# Mutating a minibinder against a cyanobacterial NUDIX hydrolase

Target, a NUDIX hydrolase from Cyanophyceae: MQIHIRHRATVIVETDAGILIVEESNRFYNLPGGGVHQGESHEAAAIRELKEETNLDAVSVQFLFDYCGNIHSVEDRPRHTQHAVFFIEAIGTPQPNDGILQIRFYRPGDDVIMGRSAGQIIEKYLALKLANYSS

Starting minibinder, 91 residues: MEEGLTTFTLIFKKEVTVKKKGKEKKVLVEVYAGFRATDNPERNYLEVLAILYDENGEEIADYYFEMPVNKKFKVTGEDLLKIAVKKYARK

Predicted structure:
Amino acid sequence: MQIHIRHRATVIVETDAGILIVEESNRFYNLPGGGVHQGESHEAAAIRELKEETNLDAVSVQFLFDYCGNIHSVEDRPRHTQHAVFFIEAIGTPQPNDGILQIRFYRPGDDVIMGRSAGQIIEKYLALKLANYSS
Amino acid sequence: MEEGLTTFTLIFKKEVTVKKKGKEKKVLVEVYAGFRATDNPERNYLEVLAILYDENGEEIADYYFEMPVNKKFKVTGEDLLKIAVKKYARK
Repeated sequence: MQIHIRHRATVIVETDAGILIVEESNRFYNLPGGGVHQGESHEAAAIRELKEETNLDAVSVQFLFDYCGNIHSVEDRPRHTQHAVFFIEAIGTPQPNDGILQIRFYRPGDDVIMGRSAGQIIEKYLALKLANYSS
Repeated sequence: MEEGLTTFTLIFKKEVTVKKKGKEKKVLVEVYAGFRATDNPERNYLEVLAILYDENGEEIADYYFEMPVNKKFKVTGEDLLKIAVKKYARK
């Protein structure tokens, strides 16, 4: 049985106000990002999705880690999403664009309903930051 | 996190015409969902997988997201389909 893999580029932009998150629908938040087009690198997809969803221009891009979401079975057809997670330094004024309803900056403890994978990615990012400072 | 395989059930499907890059395209959208109850019923949610097919039956996109559901928040299969169609029609 072959697992179907969705390849997603996922973006962390962090400012003093927190980590950039986007509301796509129904008060439900996610990290900026989306599917990787055929012939497109994961890094290019990250830059493109950030611009499309928030109008921000990337000025530096750094790969952080891969994140593999849960495997789900659809009528005995297993699927999962693989995230390539990038840290992006960006310029511009963020604006909701391309179907995004709202933009926020997330800080730990904020009362936000967030996608499971986005929440786990943020936790991993924050843990990596802490580990780098304590070494 | 440690929650392994989630089995989804088809809850809604519809053929729609979508405008993508100025062109109209017919797609079949299948919406699958699995319900997750939590200790706090106000934090119950659906795991949702929407799969889009072209006229030849070829899968052209899929989208995964988690949608809160409770007494104050109700969603329909059509609501979830609209989310997936909007994601697909971007640009």

The site on the target includes the stretch from E24 to F28, the stretch from N70 to E75, and residues D111 to R116. Nearby strands contribute H4, R6 and R79, and a helix contributes E49, E52 and E53. All structures and effects on binding described here come from prediction, and none has been measured.

The starting sequence, which has no reliably modelled position on the target, is the first working design. Each mutant is made from the working design and compared with it.

## I83->L

I83->L leaves predicted affinity about the same. This helix position exchanges one aliphatic side chain for its isomer, and neither version docks convincingly. I83 stays.

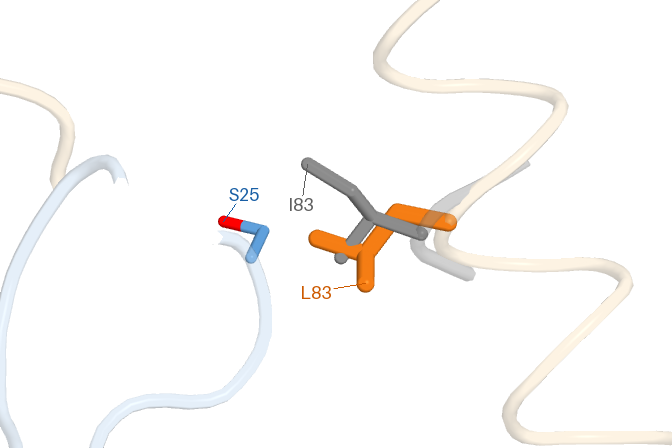
I83->L near target S25, with the old side chain in gray, the new one in orange and target residues in blue. Only one of the repeated predictions is pictured each time, with dashes for its possible hydrogen bonds; the description keeps to bonds found in a majority of the models.

## E66->L

With E66->L, the design ranks worse. The mutation replaces a carboxylate on strand 4 with a hydrophobic group. Both complexes are too uncertain for contacts to explain the drop, and E66 is retained.

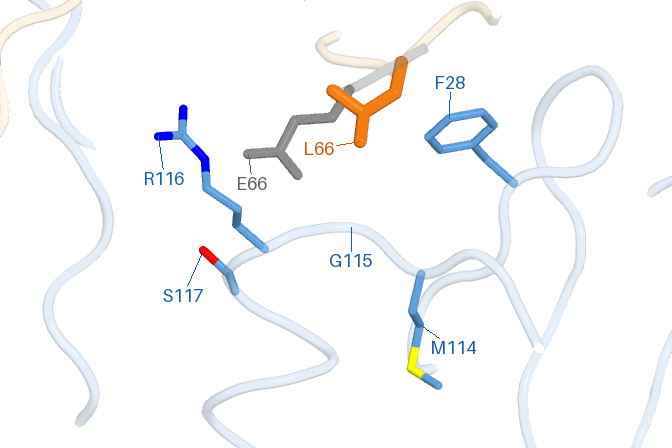
E66->L with target F28 and M114 to S117.

## K91->R

K91->R makes no real difference to the ranking. The binder's last residue stays long and positively charged, and the binding mode remains unresolved. The mutation is not kept.

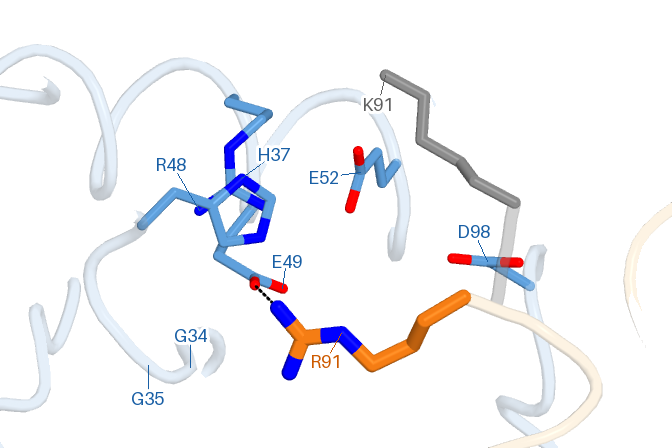
K91->R with target residues including H37, R48, E49, E52 and D98.

## T7->E + Y64->E

T7->E + Y64->E ranks about level with the working design. Adding negative charges to the N-terminal loop and strand 4 does not settle the binder on the target, so there are no contacts to interpret. Neither mutation is carried forward.

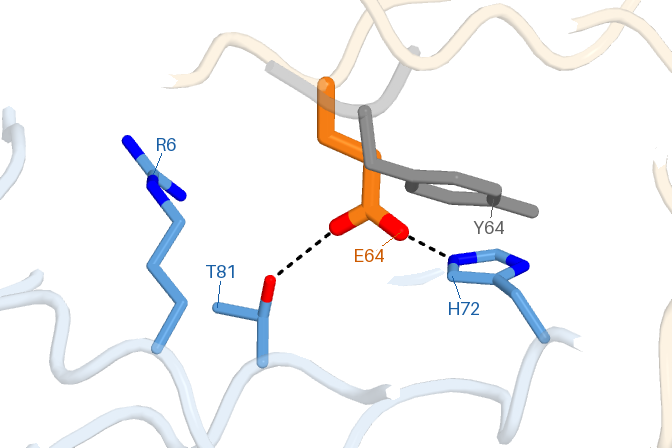
Y64->E with target R6, H72 and T81.

## M1->Q + F8->M

Predicted affinity increases with M1->Q + F8->M. A defined complex now appears, in which binder M8 lies against target H72 and V74 and forms a backbone-to-backbone hydrogen bond with S73. Q1 makes no lasting contact. A flexible methionine may fit this ridge more easily than a rigid phenyl ring, although the two mutations are not tested apart. Both enter the working design.

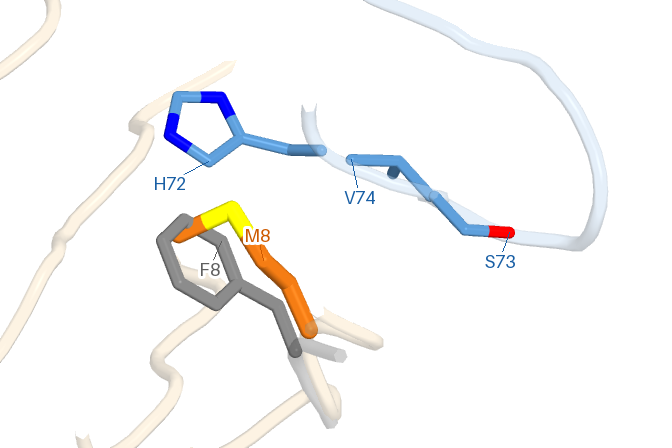
F8->M with target H72, S73 and V74.

## E66->K

The E66->K mutant is a poorer predicted binder. In the working design, binder E66 rests against target R116 and hydrogen bonds to S117, including its backbone. With lysine, the complex is no longer reliably modelled. A positive charge beside an arginine is plausibly unfavorable, and since leucine also ranked worse, the loss of glutamate's hydrogen-bond acceptors may matter too. E66 stays.

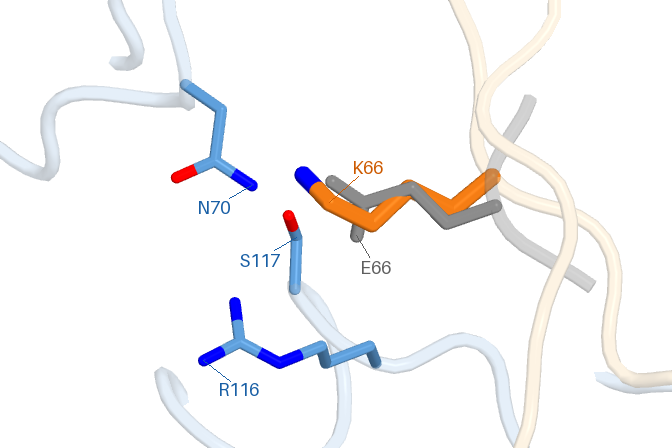
E66->K, with the mutant laid onto the earlier design's pose beside target N70, R116 and S117.

## L5->I + V31->I

L5->I + V31->I has little effect on predicted affinity. Binder L5 has no persistent partner, whereas I5 reaches target I71 and S73. Position 31, on strand 2, is out of contact with either side chain, and its neighbor Y32 stops packing against target E75. The gain and loss may cancel. The pair is set aside.

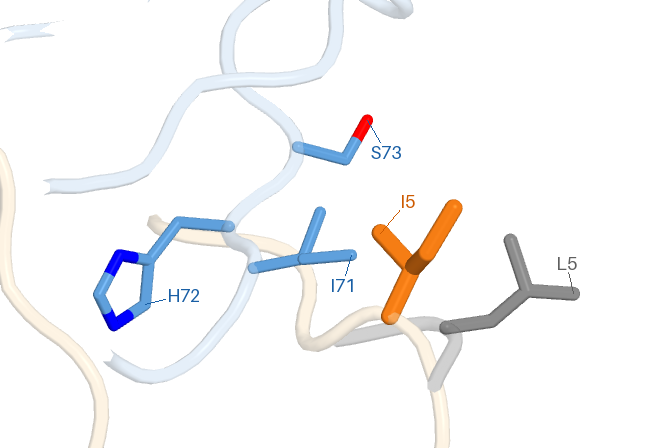
L5->I with target I71, H72 and S73.

## L5->I + P68->L

L5->I + P68->L is predicted to bind far more tightly. Binder I5 meets target I71. On strand 4, P68 touches only target I113, while L68 nestles against R27, F28 and I113 and makes a backbone hydrogen bond with the backbone of N26. Leucine offers a longer hydrophobic side chain and a backbone NH, which proline lacks.

The surroundings adjust as well. Binder R43 gains a salt bridge to target D111 and packs against I113, and binder Y45 moves from R116 to F28. Binder E47 loses its hydrogen bond to N70, and E66 no longer packs against R116. Because L5->I brought no gain alongside V31->I, position 68 is the likelier source of the improvement, though it is not tested alone. Both mutations are kept.

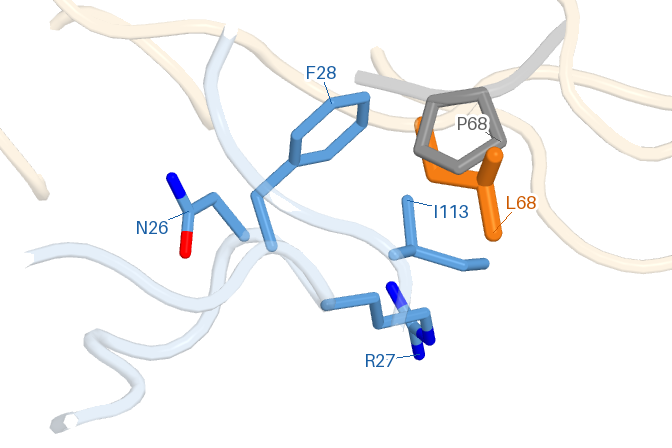
P68->L with target N26, R27, F28 and I113, the old binder laid onto the new pose.

## L49->V

L49->V gives a better predicted binder. On strand 3, L49 only grazes target R6, V74 and R79, while the shorter V49 sits firmly against H72 and V74. Binder E47 also gains packing with H72, and D62 with H4 and R79. Valine is β-branched and well suited to strands, and its smaller size may let the sheet lie closer to the target. V49 joins the working design.

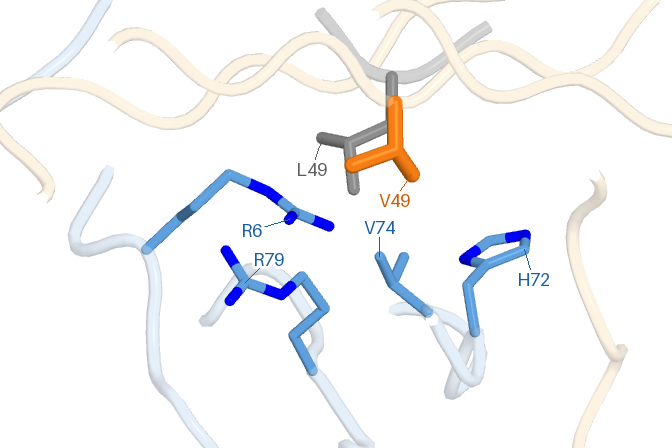
L49->V with target R6, H72, V74 and R79.

## F73->E + K86->N

Predicted affinity decreases sharply with F73->E + K86->N. Binder F73, in a loop, packs against target R27, and E73 replaces this with a salt bridge. In the helix, N86 loses the faint contact K86 had with target G99. Binder R43 also lets go of D111 and I113, and V49 of H72. An exposed ion pair may be worth less than an aromatic ring against arginine, but either mutation could be responsible. Both are dropped.

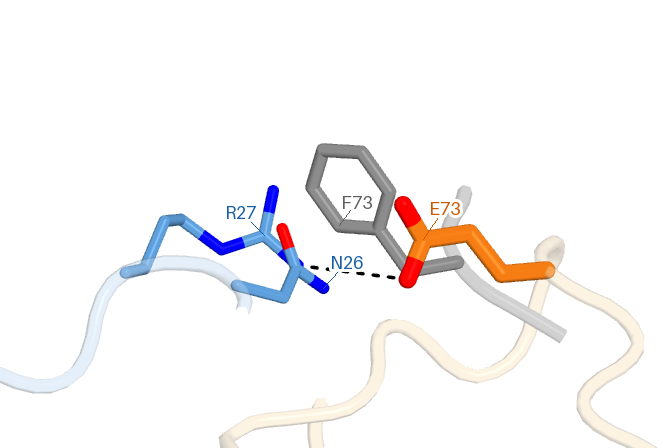
F73->E with target N26 and R27, the old binder laid onto the new pose.

## E2->G + L52->A

The E2->G + L52->A mutant ranks worse. Neither position holds a contact with the target before or after, and the only loss is binder D62 packing against target H4. Trimming L52 might loosen the sheet, or glycine the N-terminal loop, but the contacts do not settle the cause. The working design stands.

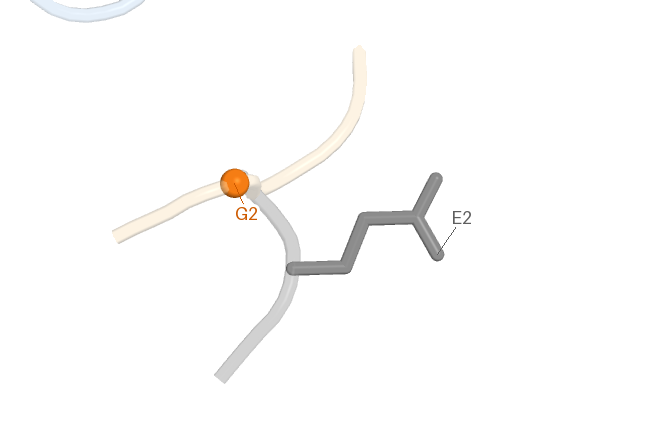
E2->G, with no target residue close enough to draw.

## E3->N

E3->N leaves the ranking essentially unchanged. Binder E3 touches and hydrogen bonds to target N70 and forms a salt bridge with R116, all of which N3 gives up. Binder Y64 also leaves target R6, and R90 loses its salt bridges to E49 and E53. These mostly polar contacts seem to add little, perhaps because water serves the same groups about as well. E3 is retained.

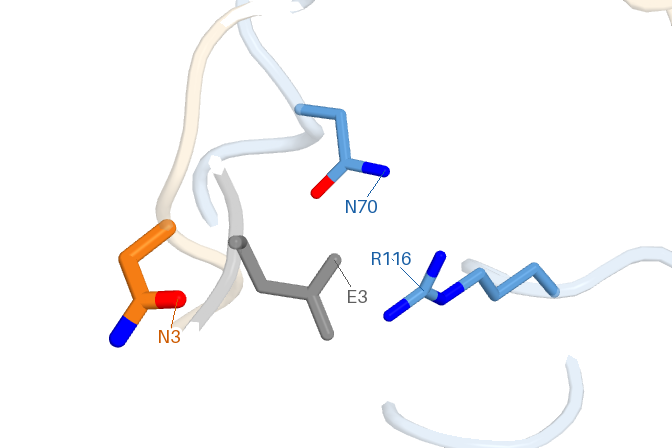
E3->N with target N70 and R116.

## E3->N + M67->V

Predicted affinity holds roughly steady with E3->N + M67->V. N3 again releases target N70 and R116. On strand 4, M67 packs against target N26, whereas V67 only brushes N26 and F28. The hydrogen bond from binder E59 to target H4 and the Y64 contact with R6 also disappear. Position 67 appears to tolerate a shorter side chain, but neither mutation is adopted.

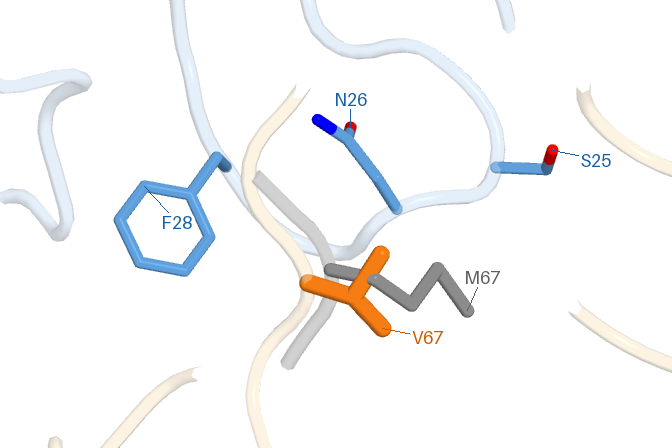
M67->V with target S25, N26 and F28.

## E3->N + K25->V

E3->N + K25->V ranks much like the working design. Position 3 loses the same contacts as before, and position 25, on strand 2, stays clear of the target as either lysine or valine. The result is consistent with both positions being permissive, and the working design does not change.

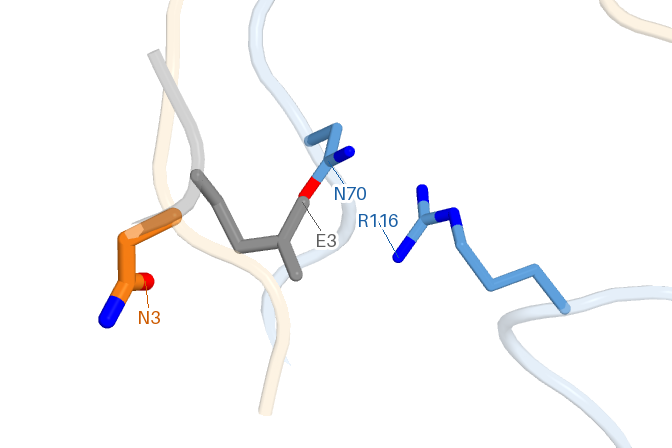
E3->N with target N70 and R116.

## E66->Y + F73->R

E66->Y + F73->R is predicted to bind much more weakly. Like E66, binder Y66 contacts target F28 and G115 and hydrogen bonds to the R116 backbone, but its own backbone hydrogen bond shifts from N26 to S25. R73 replaces the phenyl packing on target R27 with a nearby like charge. Binder E47 gains a salt bridge to R116 but leaves H72, while V49 loses V74 and E59 its hydrogen bond to H4. Repulsion and a bulkier residue at 66 may together displace the sheet. Neither mutation is kept.

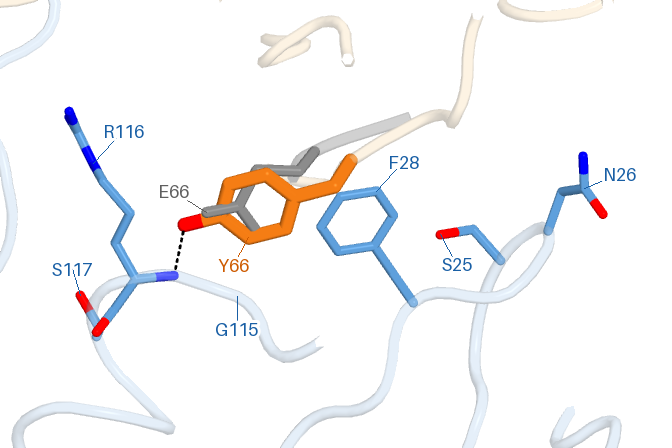
E66->Y with target S25, N26, F28 and G115 to S117.

## Y88->F

Y88->F decreases predicted affinity. This helix residue has no stable target contact with or without its hydroxyl. Even so, binder E59 and D62 lose contacts with target H4, and L68 loses its backbone hydrogen bond to N26. The effect looks indirect, possibly through how the helix sits within the binder. Y88 stays.

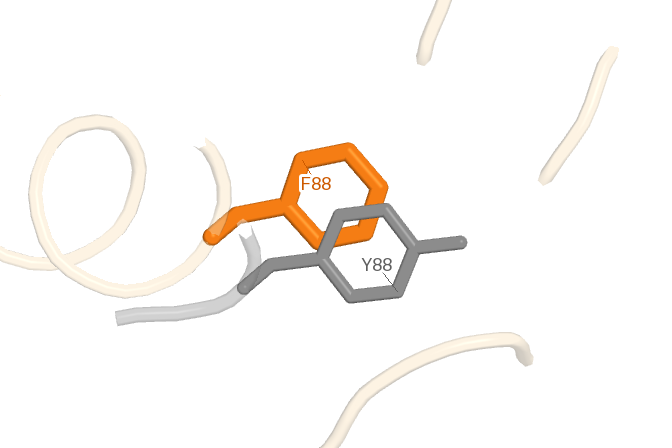
Y88->F, with no target residue close enough to draw.

## Y45->W + E59->H

The Y45->W + E59->H mutant ranks far worse. In the working design, Y45 on strand 3 lies against target F28, and E59 in a loop hydrogen bonds to H4 and forms a salt bridge with R79. The mutant cannot be placed on the target with confidence. The larger indole may crowd the F28 patch, and histidine removes the negative charge facing R79, but their shares cannot be separated. Both are discarded.

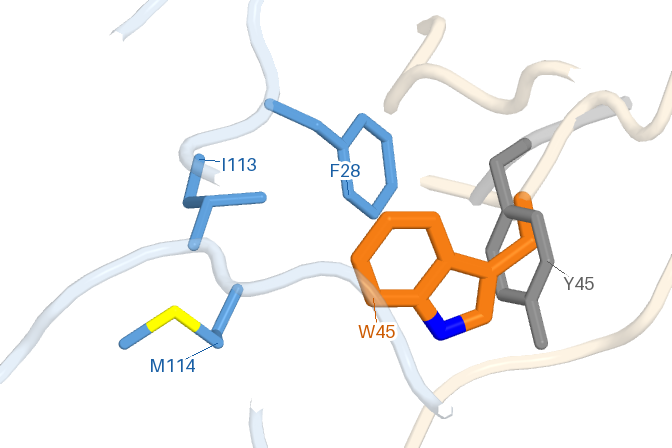
Y45->W, with the mutant laid onto the earlier design's pose beside target F28, I113 and M114.

## I5->T + Y32->Q

I5->T + Y32->Q is a much poorer predicted binder. T5 keeps target I71 but loses S73. Binder Y32 covers target V74 and E75 and hydrogen bonds to E75, whereas Q32 retains only V74. Binder V49 loses V74, D62 stops packing against H4, and K13 comes close to the like-charged target R77. New hydrogen bonds from binder G4 and T6 to N70 do not compensate. Together the mutations probably remove too much nonpolar surface from this ridge, and neither is kept.

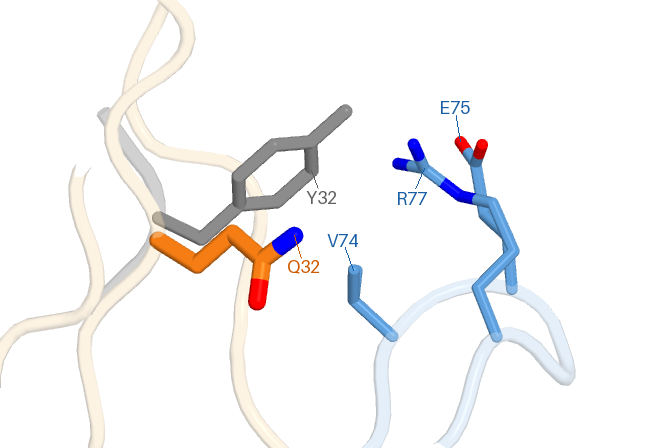
Y32->Q with target V74, E75 and R77.

## E66->Q + F73->R

With E66->Q + F73->R, predicted affinity decreases. Binder Q66 preserves the hydrogen bonds to target N26 and the R116 backbone, along with the F28 contact, but loses G115. R73 packs against target R27 while bringing a positive charge next to it. The drop is smaller than for E66->Y + F73->R, which suggests that glutamine stands in for glutamate better than tyrosine does. The cost of R73 alone is unknown, and both mutations are dropped.

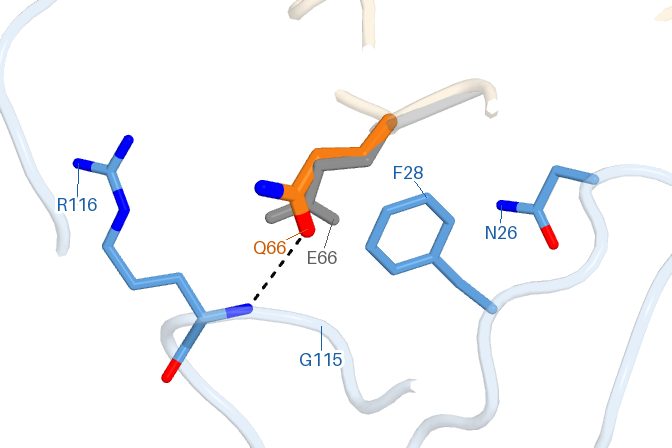
E66->Q with target N26, F28, G115 and R116.

## The final design and what the target favors

The best design overall is the working design reached with L49->V. It carries M1->Q + L5->I + F8->M + L49->V + P68->L, ranks far better than the start, and has a confidently predicted interface.

Final sequence: QEEGITTMTLIFKKEVTVKKKGKEKKVLVEVYAGFRATDNPERNYLEVVAILYDENGEEIADYYFEMLVNKKFKVTGEDLLKIAVKKYARK

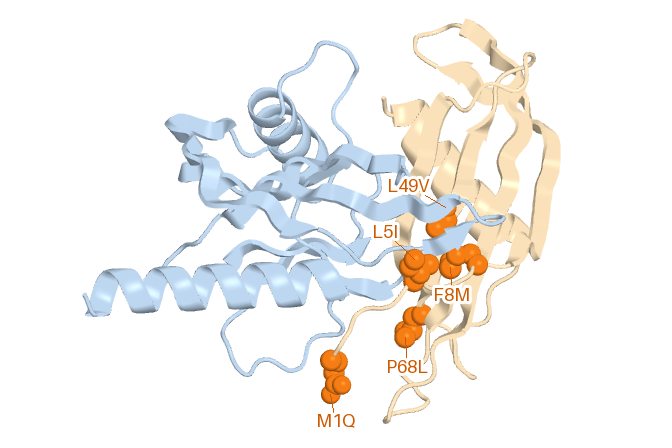
The whole final complex, with the target in pale blue, the binder in pale orange and the side chains that differ from the start as orange spheres.

The predictions favor a binder that covers two patches with well-fitted nonpolar side chains and backbone hydrogen bonds. Along target I71 to V74, binder T6 and M8 pair with the backbone, while I5, M8, Y32 and V49 supply packing. Position 49 does better with compact valine than with leucine. At target N26, R27, F28 and I113, the favored arrangement is leucine at binder position 68, flanked by aromatic Y45 and F73, with R43 reaching D111.

Among the polar positions, glutamate is favored at 66, where it hydrogen bonds to the backbone of target R116, and every mutant replacing it ranks worse. Acidic binder residues E59 and D62 complement the target's H4, R6 and R79, although their individual value is not established. The contacts of binder E3 and the salt bridges from R90 to target E49 and E53 appear dispensable, and position 67 tolerates valine.

The predictions argue against leucine or lysine at 66 and against removing the hydroxyl of Y88, even though it lies away from the target. With less certainty, because these mutations come in pairs, they also disfavor either charge at 73, tryptophan at 45 with histidine at 59, and smaller polar residues at 5 and 32. A new salt bridge or hydrogen bond is not enough to raise predicted affinity when packing on the two patches is lost.